# One nanobody, one mixed surface: worked substitutions against YcgL domain-containing protein CWE09_05510

The target is YcgL domain-containing protein CWE09_05510 from Gammaproteobacteria, and the binder is a nanobody. The chosen site poses a chemical problem: greasy side chains lie beside polar and acidic ones, so one small binding surface must satisfy both. Which binder side chains suit which part?

All structures and effects here are computed from modelled interfaces; none has been measured at the bench.

Target sequence: MLCSIYKSLNKADTYLYLPHQELFSELPQTLQQLFTPHTLVTTLKVTPERRFARFQGAELINHIEQDGYFLQLPPTQQDLLTEFKARSQPSKSE

Starting nanobody sequence: QVKLEESGGGLVQAGRSLRLSCAASEHNFDIAAMGWFRQAPGKERESVAVISFGTNKLSYADSVKGRFTISRDNAKKTLYLQMNSLKPEDTAVYYCAARDYLSPYFGSWGQGTQVTVSS

Co-folded model of the target and the binder:
């Protein structure tokens, strides 16, 4: 699946994945506002096995097939804490 | 948040039909998906039918496939559920729900409408 990746210049760490042929100007107003202004990061071929920092290509493809887009929002404070603990050291407590 | 108002519920004999409607108020929110959910007494709420607005993909619970049809009127932002060949096990409170483009979950819910199917 060929996808275009947009980065929001309005909200940090916020990305929008669209099928390559999808026009930004035809998106719902809510998505356009969140990504105005934006930059086109790249266009790439996504396979189910492809790994992204926070998800796999299979998840991306499923979201696009269901909804026509995939929105990656910044992680919540709770998400960041969970990632930090996993990267630093596993807890010995049960 | 979008405001949802259901209508069309009631008491009906088994084998008959009902048509539920859900009006979405026009607000500053774009709707990414709408659906019908139901909750029978003593059971967990379950998905009945969903339509994704970006793809027009329809999803149905196995228990209602071939009997229920979800549809929408884009101009009026109204969601419908045509319920044919109703069975007593379809008795539940039916909820209309909507999801915006910024959330993976249905965050807007109607008050529900009772559907009672008698033998």
């Amino acid at each position: 699946m060929l996808c275009s990746i947009y980065k929001s210049l309005n909200k940090a760490d916020t990305y929008l994945y669209l099928p390559h042929q999808e026009l930004f100007s035809e998106l719902p107003q809510t998505l356009q506002q969140l990504f105005t202004p934006h930059t086109l990061v790249t266009t790439l071929k996504v396979t189910p096995e492809r790994r992204f920092a926070r998800f796999q290509g299979a998840e991306l493809i499923n979201h696009i097939e269901q909804d026509g887009y995939f929105l990656q929002l910044p992680p919540t404070q709770q998400d960041l804490l969970t990632e930090f603990k996993a990267r630093s050291q596993p807890s010995k407590s049960e | 948040q979008v405001k949802l108002e259901e209508s069309g519920g009631g008491l009906v004999q088994a084998g008959r039909s009902l048509r539920l409607s859900c009006a979405a108020s026009e607000h500053n929110f774009d709707i990414a998906a709408m659906g019908w959910f139901r909750q029978a007494p003593g059971k967990e709420r379950e998905s009945v039918a969903v339509i994704s607005f970006g793809t027009n993909k329809l999803s149905y619970a196995d228990s209602v496939k071939g009997r229920f049809t979800i549809s929408r009127d884009n101009a009026k932002k109204t969601l419908y559920l045509q319920m044919n060949s109703l069975k007593p096990e379809d008795t539940a409170v039916y909820y209309c729900a909507a999801r915006d483009y910024l959330s993976p979950y249905f965050g807007s819910w109607g008050q529900g409408t009772q559907v009672t199917v008698s033998s």

Residues are numbered sequentially along each chain. On the target, P28, L31, L34, L71 and L73 form the greasy side, with Y69 close by, while E65, Q66 and D67 form the polar side. In the starting model, the binder's CDR3 residue Y101 packs on P28, L31 and Y69, and its R99 forms a salt bridge with D67. CDR2 residues S52, T55 and K57 meet Q66, and CDR1 residue D30 meets P28, Q29 and T30. This design is the first baseline.

## Y101W with P104H

What happens when two CDR3 positions change together, Y101W and P104H?

Prediction: the variant outperforms the baseline in silico and becomes the new baseline. W101 keeps Y101's packing on target P28, L31 and Y69, and its backbone hydrogen bond to Y69. P104 had no steady contact; H104 hydrogen-bonds to the backbone of L71 and packs on L73. The likely gain is a polar, aromatic side chain where proline offered nothing, though the pair cannot be separated.

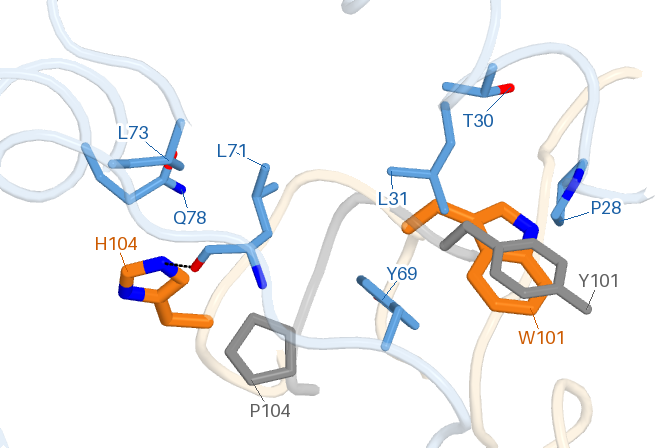
Close-up of Y101W and P104H near target residues P28, L31, Y69, L71 and L73, with the old side chains gray, the new ones orange and the target's residues blue. Throughout, dashed lines are the polar contacts of just the one model drawn; the text follows the consensus of the predictions, so the two can differ.

## D30G with S59N

Can CDR1 take D30G while CDR2 takes S59N?

Prediction: this variant ranks worse, and the baseline stays. In the baseline, D30 hydrogen-bonds to target T30 and S59 to Q66. The model gives no dependable placement for either replacement. Glycine has no side chain with which to replace aspartate's hydrogen bond, which may contribute, but the share due to S59N is unknown.

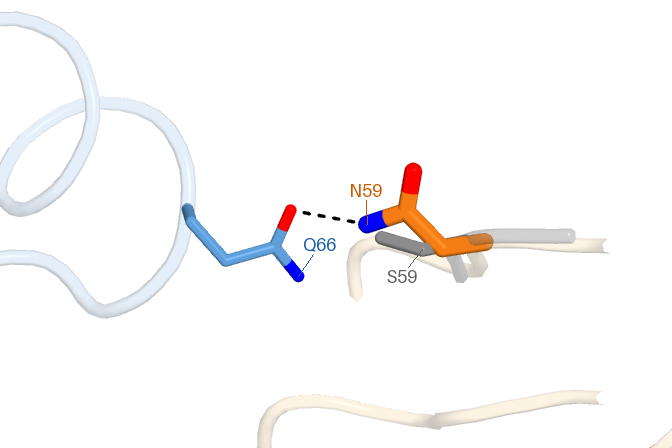
Close-up of S59N beside target residue Q66.

## S52T with R99H

How does the interface respond to S52T in CDR2 and R99H in CDR3?

Prediction: predicted affinity is far lower, so the baseline is retained. S52 hydrogen-bonds to Q66, including its backbone, and to D67; R99 holds a salt bridge with D67 and a hydrogen bond to Y69. The variant's own contacts cannot be read reliably. Histidine is a less dependable positive charge than arginine, a plausible weakness opposite D67, but S52T may also matter.

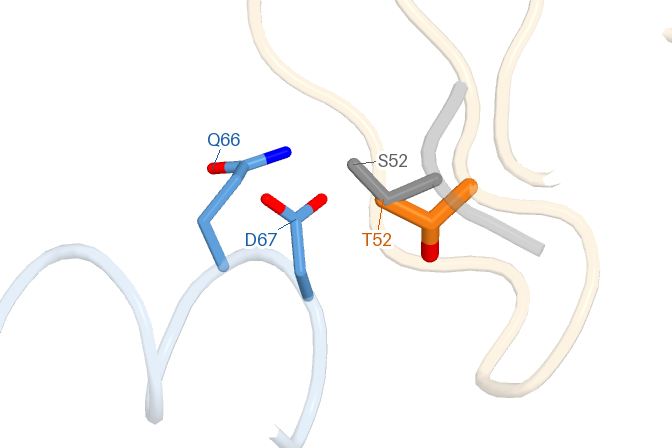
Close-up of S52T, laid onto the earlier design's pose, near target residues Q66 and D67.

## K57S with H104M

What if K57S shortens a CDR2 side chain while H104M alters CDR3?

Prediction: the variant ranks far worse and is not carried forward. K57 packs on target Q66, while H104 hydrogen-bonds to the backbone of L71 and packs on L73. No trustworthy pose shows what replaces them. Methionine cannot make histidine's side-chain hydrogen bond, and serine offers less packing surface than lysine; either loss could contribute.

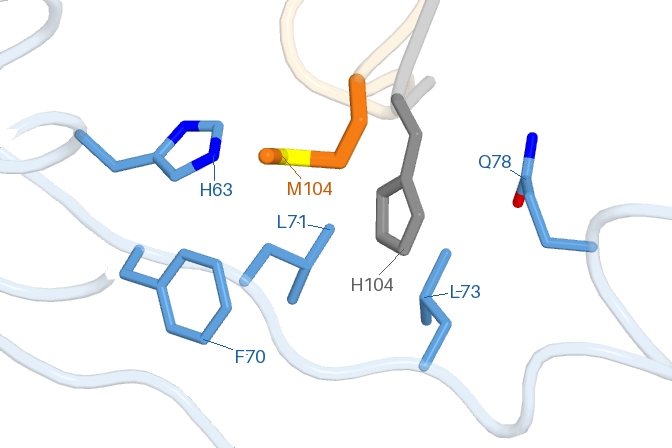
Close-up of H104M, laid onto the earlier design's pose, near target residues L71 and L73.

## K57N with S59L

Do K57N and S59L, both in CDR2, suit the target's polar side?

Prediction: predicted affinity decreases sharply, leaving the baseline unchanged. K57 packs on Q66 and S59 hydrogen-bonds to it. The new arrangement is too uncertain to assign contacts. Leucine cannot supply a side-chain hydrogen bond, a possible cost here, but the two substitutions are not isolated.

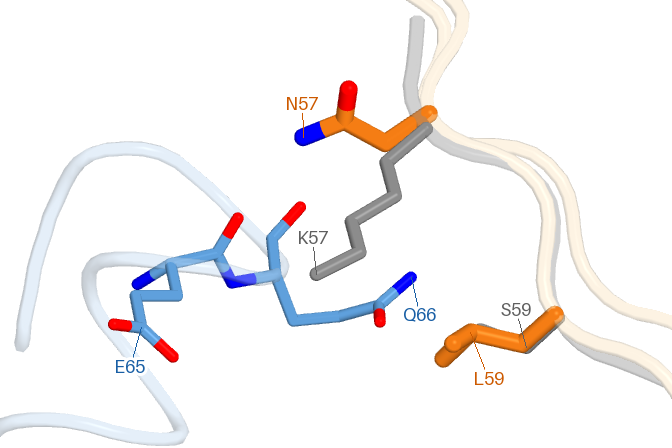
Close-up of K57N and S59L, laid onto the earlier design's pose, near target residues E65 and Q66.

## K57G with Y105W

What follows from K57G in CDR2 and Y105W in CDR3?

Prediction: the variant underperforms by a wide margin, and the baseline stands. K57 packs on Q66, whereas Y105 has no steady target contact. Glycine removes the packing side chain, which may explain part of the drop. The model is too unsure to show whether W105 adds a problem of its own.

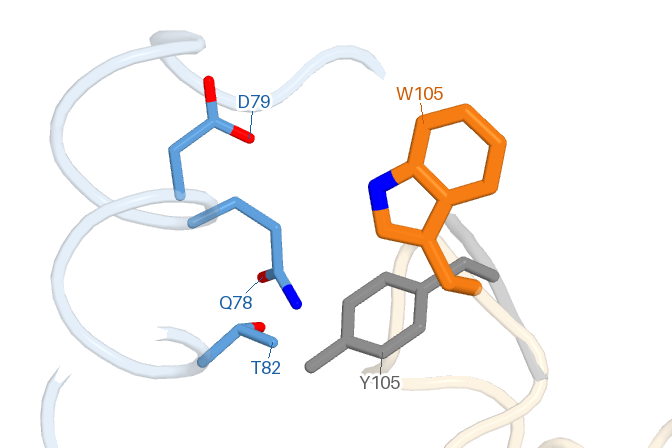
Close-up of Y105W, laid onto the earlier design's pose, near target residues Q78, D79 and T82.

## R99Y

Can a neutral aromatic serve in CDR3 at position 99, through R99Y alone?

Prediction: predicted affinity is much lower, and R99 remains in the baseline. Arginine forms a salt bridge with target D67 and a hydrogen bond to Y69. Where Y99 would settle is unclear, but it carries no positive charge to pair with D67. Because this substitution stands alone, the fall belongs to position 99; the lost charge pairing is its likely cause.

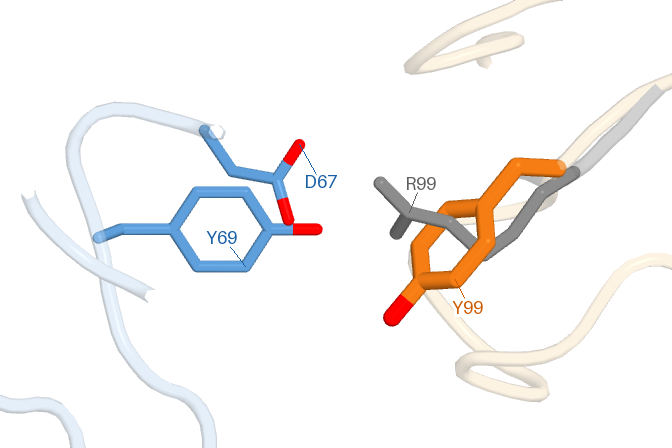
Close-up of R99Y, laid onto the earlier design's pose, near target residues D67 and Y69.

## W101I

Is a greasy but non-aromatic side chain enough in CDR3, as in W101I?

Prediction: the variant ranks worse, so W101 is kept. Tryptophan packs on P28, L31 and Y69, with a backbone hydrogen bond to Y69. The pose of I101 is uncertain. Isoleucine is smaller and lacks an aromatic ring, so it probably covers this patch less well.

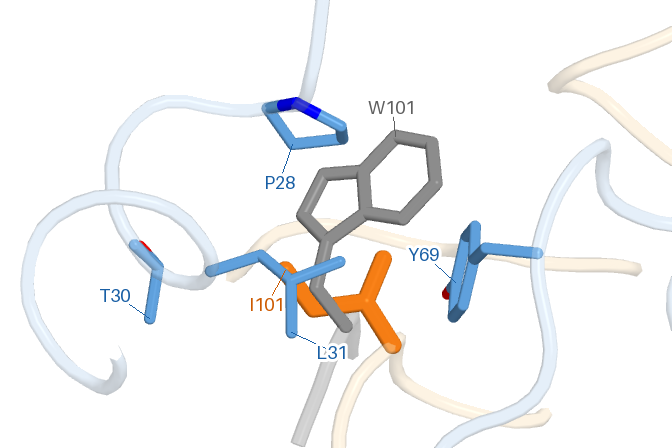
Close-up of W101I near target residues P28, T30, L31 and Y69.

## G54N

Does a polar side chain help at the CDR2 position beside D67, through G54N?

Prediction: predicted affinity is lower, and the baseline is unchanged. G54 makes only slight contact with D67, while N54 gains a hydrogen bond to D67's backbone. Yet the pose shifts, S59 loses its hydrogen bond to Q66, and L102 no longer packs on L34. The added bond may not repay those losses.

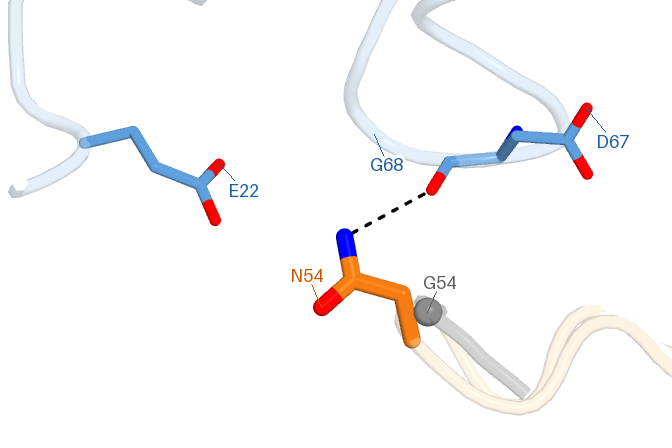
Close-up of G54N near target residues E22, D67 and G68.

## G54T with H104F

What is the result of G54T in CDR2 together with H104F in CDR3?

Prediction: the variant ranks far worse and is set aside. G54 has only a marginal contact with D67; H104 hydrogen-bonds to the backbone of L71 and packs on L73. Neither new side chain has a reliable modelled position. Phenylalanine keeps an aromatic ring but cannot make histidine's hydrogen bond, a possible cost that G54T obscures.

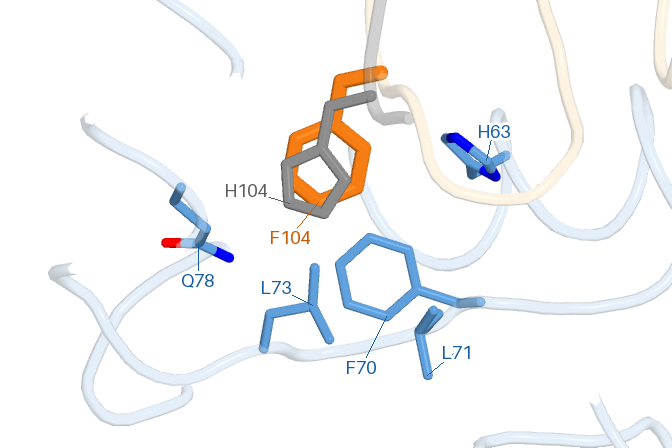
Close-up of H104F near target residues L71 and L73.

## S52F

Can CDR2 trade a small polar side chain for a large aromatic one, through S52F?

Prediction: the variant ranks better and becomes the new baseline. S52's hydrogen bonds to Q66 and D67 disappear, but F52 still packs on both residues. The pose shifts: K57 leaves Q66 to pack on E65 and hydrogen-bond to its backbone, while S59 loses its bond to Q66. The larger packing surface of phenylalanine plausibly outweighs the lost polar contacts.

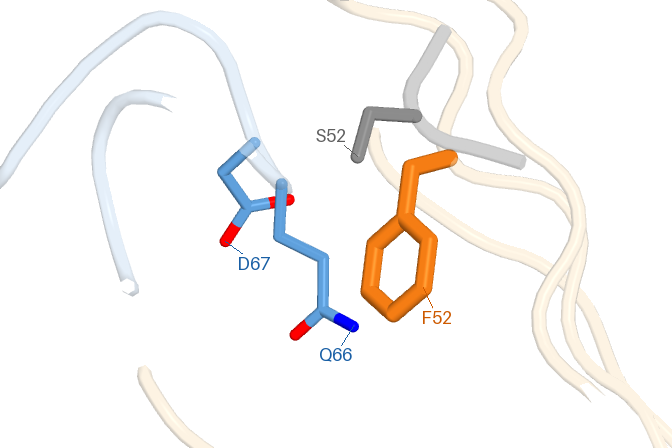
Close-up of S52F near target residues Q66 and D67.

## S103T

Does one extra methyl group matter in CDR3, through S103T?

Prediction: predicted affinity is essentially unchanged, and the baseline is kept. S103 has no steady target contact, and T103 only grazes Y69. After a shift in pose, H104 packs on F70 but L102 loses its packing on L34. These small changes may roughly cancel.

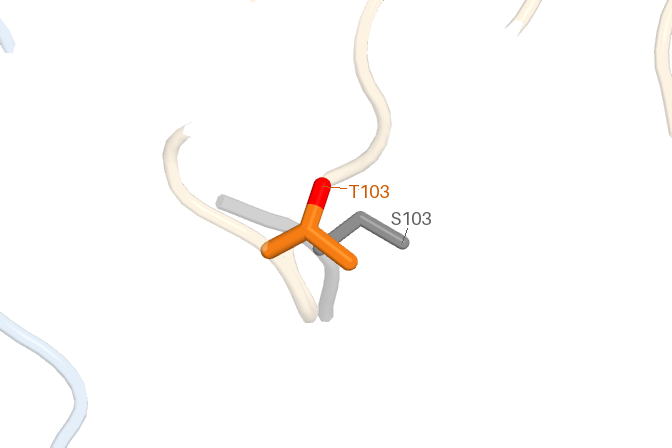
Close-up of S103T, with no target residue close enough to be drawn.

## G54I with T55F

What happens when neighboring CDR2 positions both become bulkier, through G54I and T55F?

Prediction: the variant ranks far worse, and the baseline holds. G54 has little contact with D67, but T55 hydrogen-bonds to the backbone of Q66 and packs on Q66 and D67. The replacements have no clear modelled footing. Phenylalanine cannot reproduce threonine's side-chain hydrogen bond, which may be costly, though G54I could share the blame.

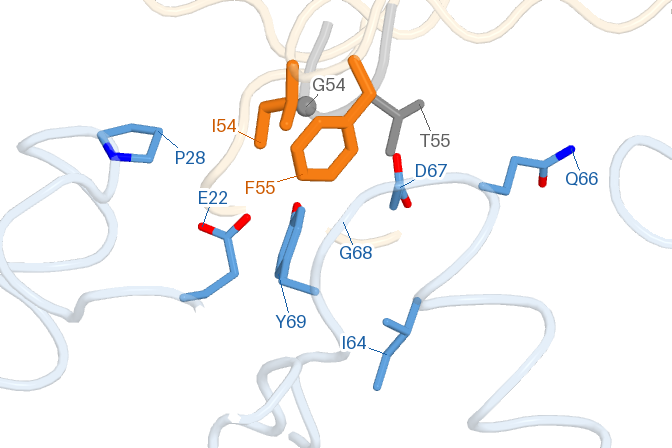
Close-up of G54I and T55F, laid onto the earlier design's pose, near target residues Q66, D67 and G68.

## G54L with K57F

How does CDR2 fare with two greasier side chains, G54L and K57F?

Prediction: this pair outperforms the baseline in silico and is carried forward. L54 packs on G68, and F57 packs on Q66, replacing K57's packing and backbone-directed hydrogen bond at E65. T55 loses its packing on D67, and L102 its packing on L34. Added nonpolar surface is a reasonable explanation, but credit cannot be divided between the two.

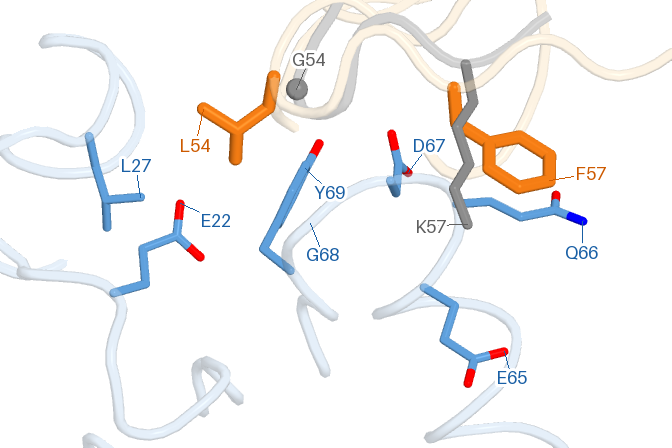
Close-up of G54L and K57F near target residues E65, Q66, D67 and G68.

## L54F with F57G

Can the aromatic ring move within CDR2, with L54F and F57G together?

Prediction: the variant ranks worse, and the baseline remains. F54 reaches more of the target than L54, packing on E22, L27, P28, D67 and G68, and T55 regains packing on D67. G57, however, has no steady contact where F57 packed on Q66. Losing that side chain may outweigh the broader reach of F54.

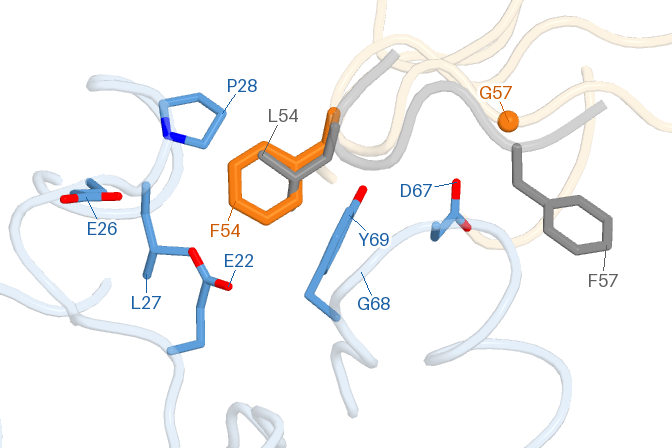
Close-up of L54F and F57G near target residues E22, L27, P28, D67 and G68.

## R99D with D100Y

What if CDR3 changes both charge and bulk, through R99D and D100Y?

Prediction: predicted affinity drops steeply, so the baseline persists. R99 forms a salt bridge with D67 and a hydrogen bond to Y69; D100 makes only slight contact with Y69. No firm pose emerges for the pair. D99 would place a negative charge where a positive one faced acidic D67, a likely source of repulsion.

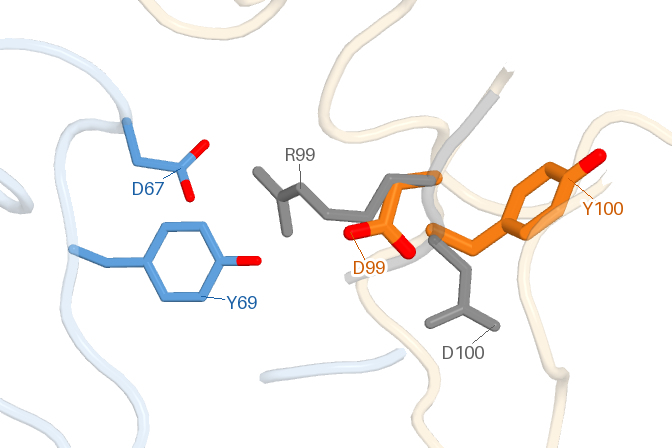
Close-up of R99D and D100Y, laid onto the earlier design's pose, near target residues D67 and Y69.

## L102Y

Would a larger, aromatic side chain improve CDR3 position 102, through L102Y?

Prediction: the variant ranks far worse, and L102 stays. L102 packs on T30 and L71; Y102 packs on L34 and L71 instead. T55 also gains packing on D67, and H104 on F70. These contacts do not explain the size of the fall.

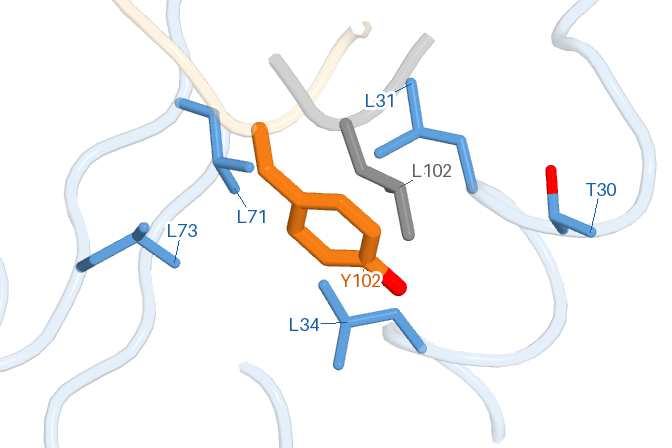
Close-up of L102Y near target residues T30, L34 and L71.

## F57R with W101D

Can charged side chains replace aromatics in CDR2 and CDR3, through F57R and W101D?

Prediction: predicted affinity is far lower, and the baseline is unchanged. F57's packing on Q66 gives way to an R57 hydrogen bond to the backbone of E65. D101 keeps packing on P28 and T30 and the backbone hydrogen bond to Y69, but loses W101's packing on L31 and Y69. D30 gains contacts at P28, Q29 and T30, while R99 loses its bond to Y69. A small charged side chain is probably a poor match for the greasy patch, though F57R may contribute.

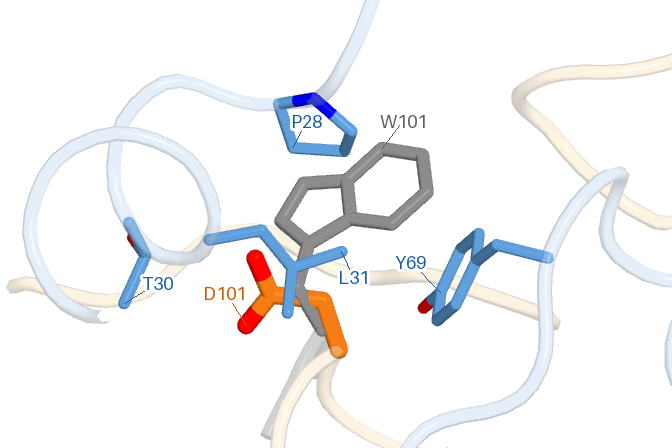
Close-up of W101D near target residues P28, T30, L31 and Y69.

## The best design and what this target wants

The best design carries S52F, G54L, K57F, Y101W and P104H, and ranks far better than the start. Its predicted interface is only moderately confident.

Final nanobody sequence: QVKLEESGGGLVQAGRSLRLSCAASEHNFDIAAMGWFRQAPGKERESVAVIFFLTNFLSYADSVKGRFTISRDNAKKTLYLQMNSLKPEDTAVYYCAARDWLSHYFGSWGQGTQVTVSS

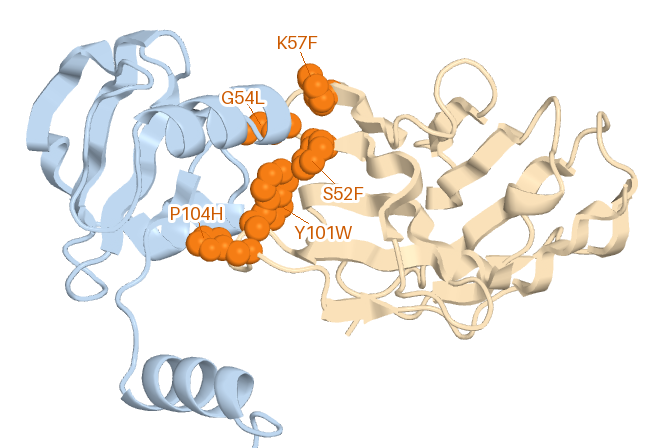
The whole final complex, with the target pale blue, the binder pale orange and the side chains that differ from the start shown as orange spheres.

The predictions favor a broad aromatic at binder position 101, set against target P28, L31 and Y69. Isoleucine ranks worse there; aspartate fares far worse, though alongside F57R. Position 99 favors arginine, whose positive charge suits D67: tyrosine alone is heavily penalized, and the variants containing histidine or aspartate also fall far.

In CDR2, phenylalanine at 52 is favored even at the cost of hydrogen bonds. Phenylalanine at 57 appears useful over Q66, but its gain arrives with G54L. Every variant placing serine, asparagine, glycine or arginine at 57 ranks worse or far worse, always with a second substitution. At 54, leucine is supported only as part of that pair, while asparagine alone ranks worse. T55 is best kept for its hydrogen bond to Q66's backbone, although T55F was never isolated.

Histidine at 104 offers a polar link to L71's backbone; methionine and phenylalanine appear only in poorly ranked pairs. Leucine is favored over tyrosine at 102, for reasons the contacts leave open, and 103 tolerates threonine. The predictions therefore favor aromatic surface over the greasy patch and Q66, and a positive charge facing D67. They advise against losing that charge, shrinking position 101, or judging a substitution by its number of contacts alone.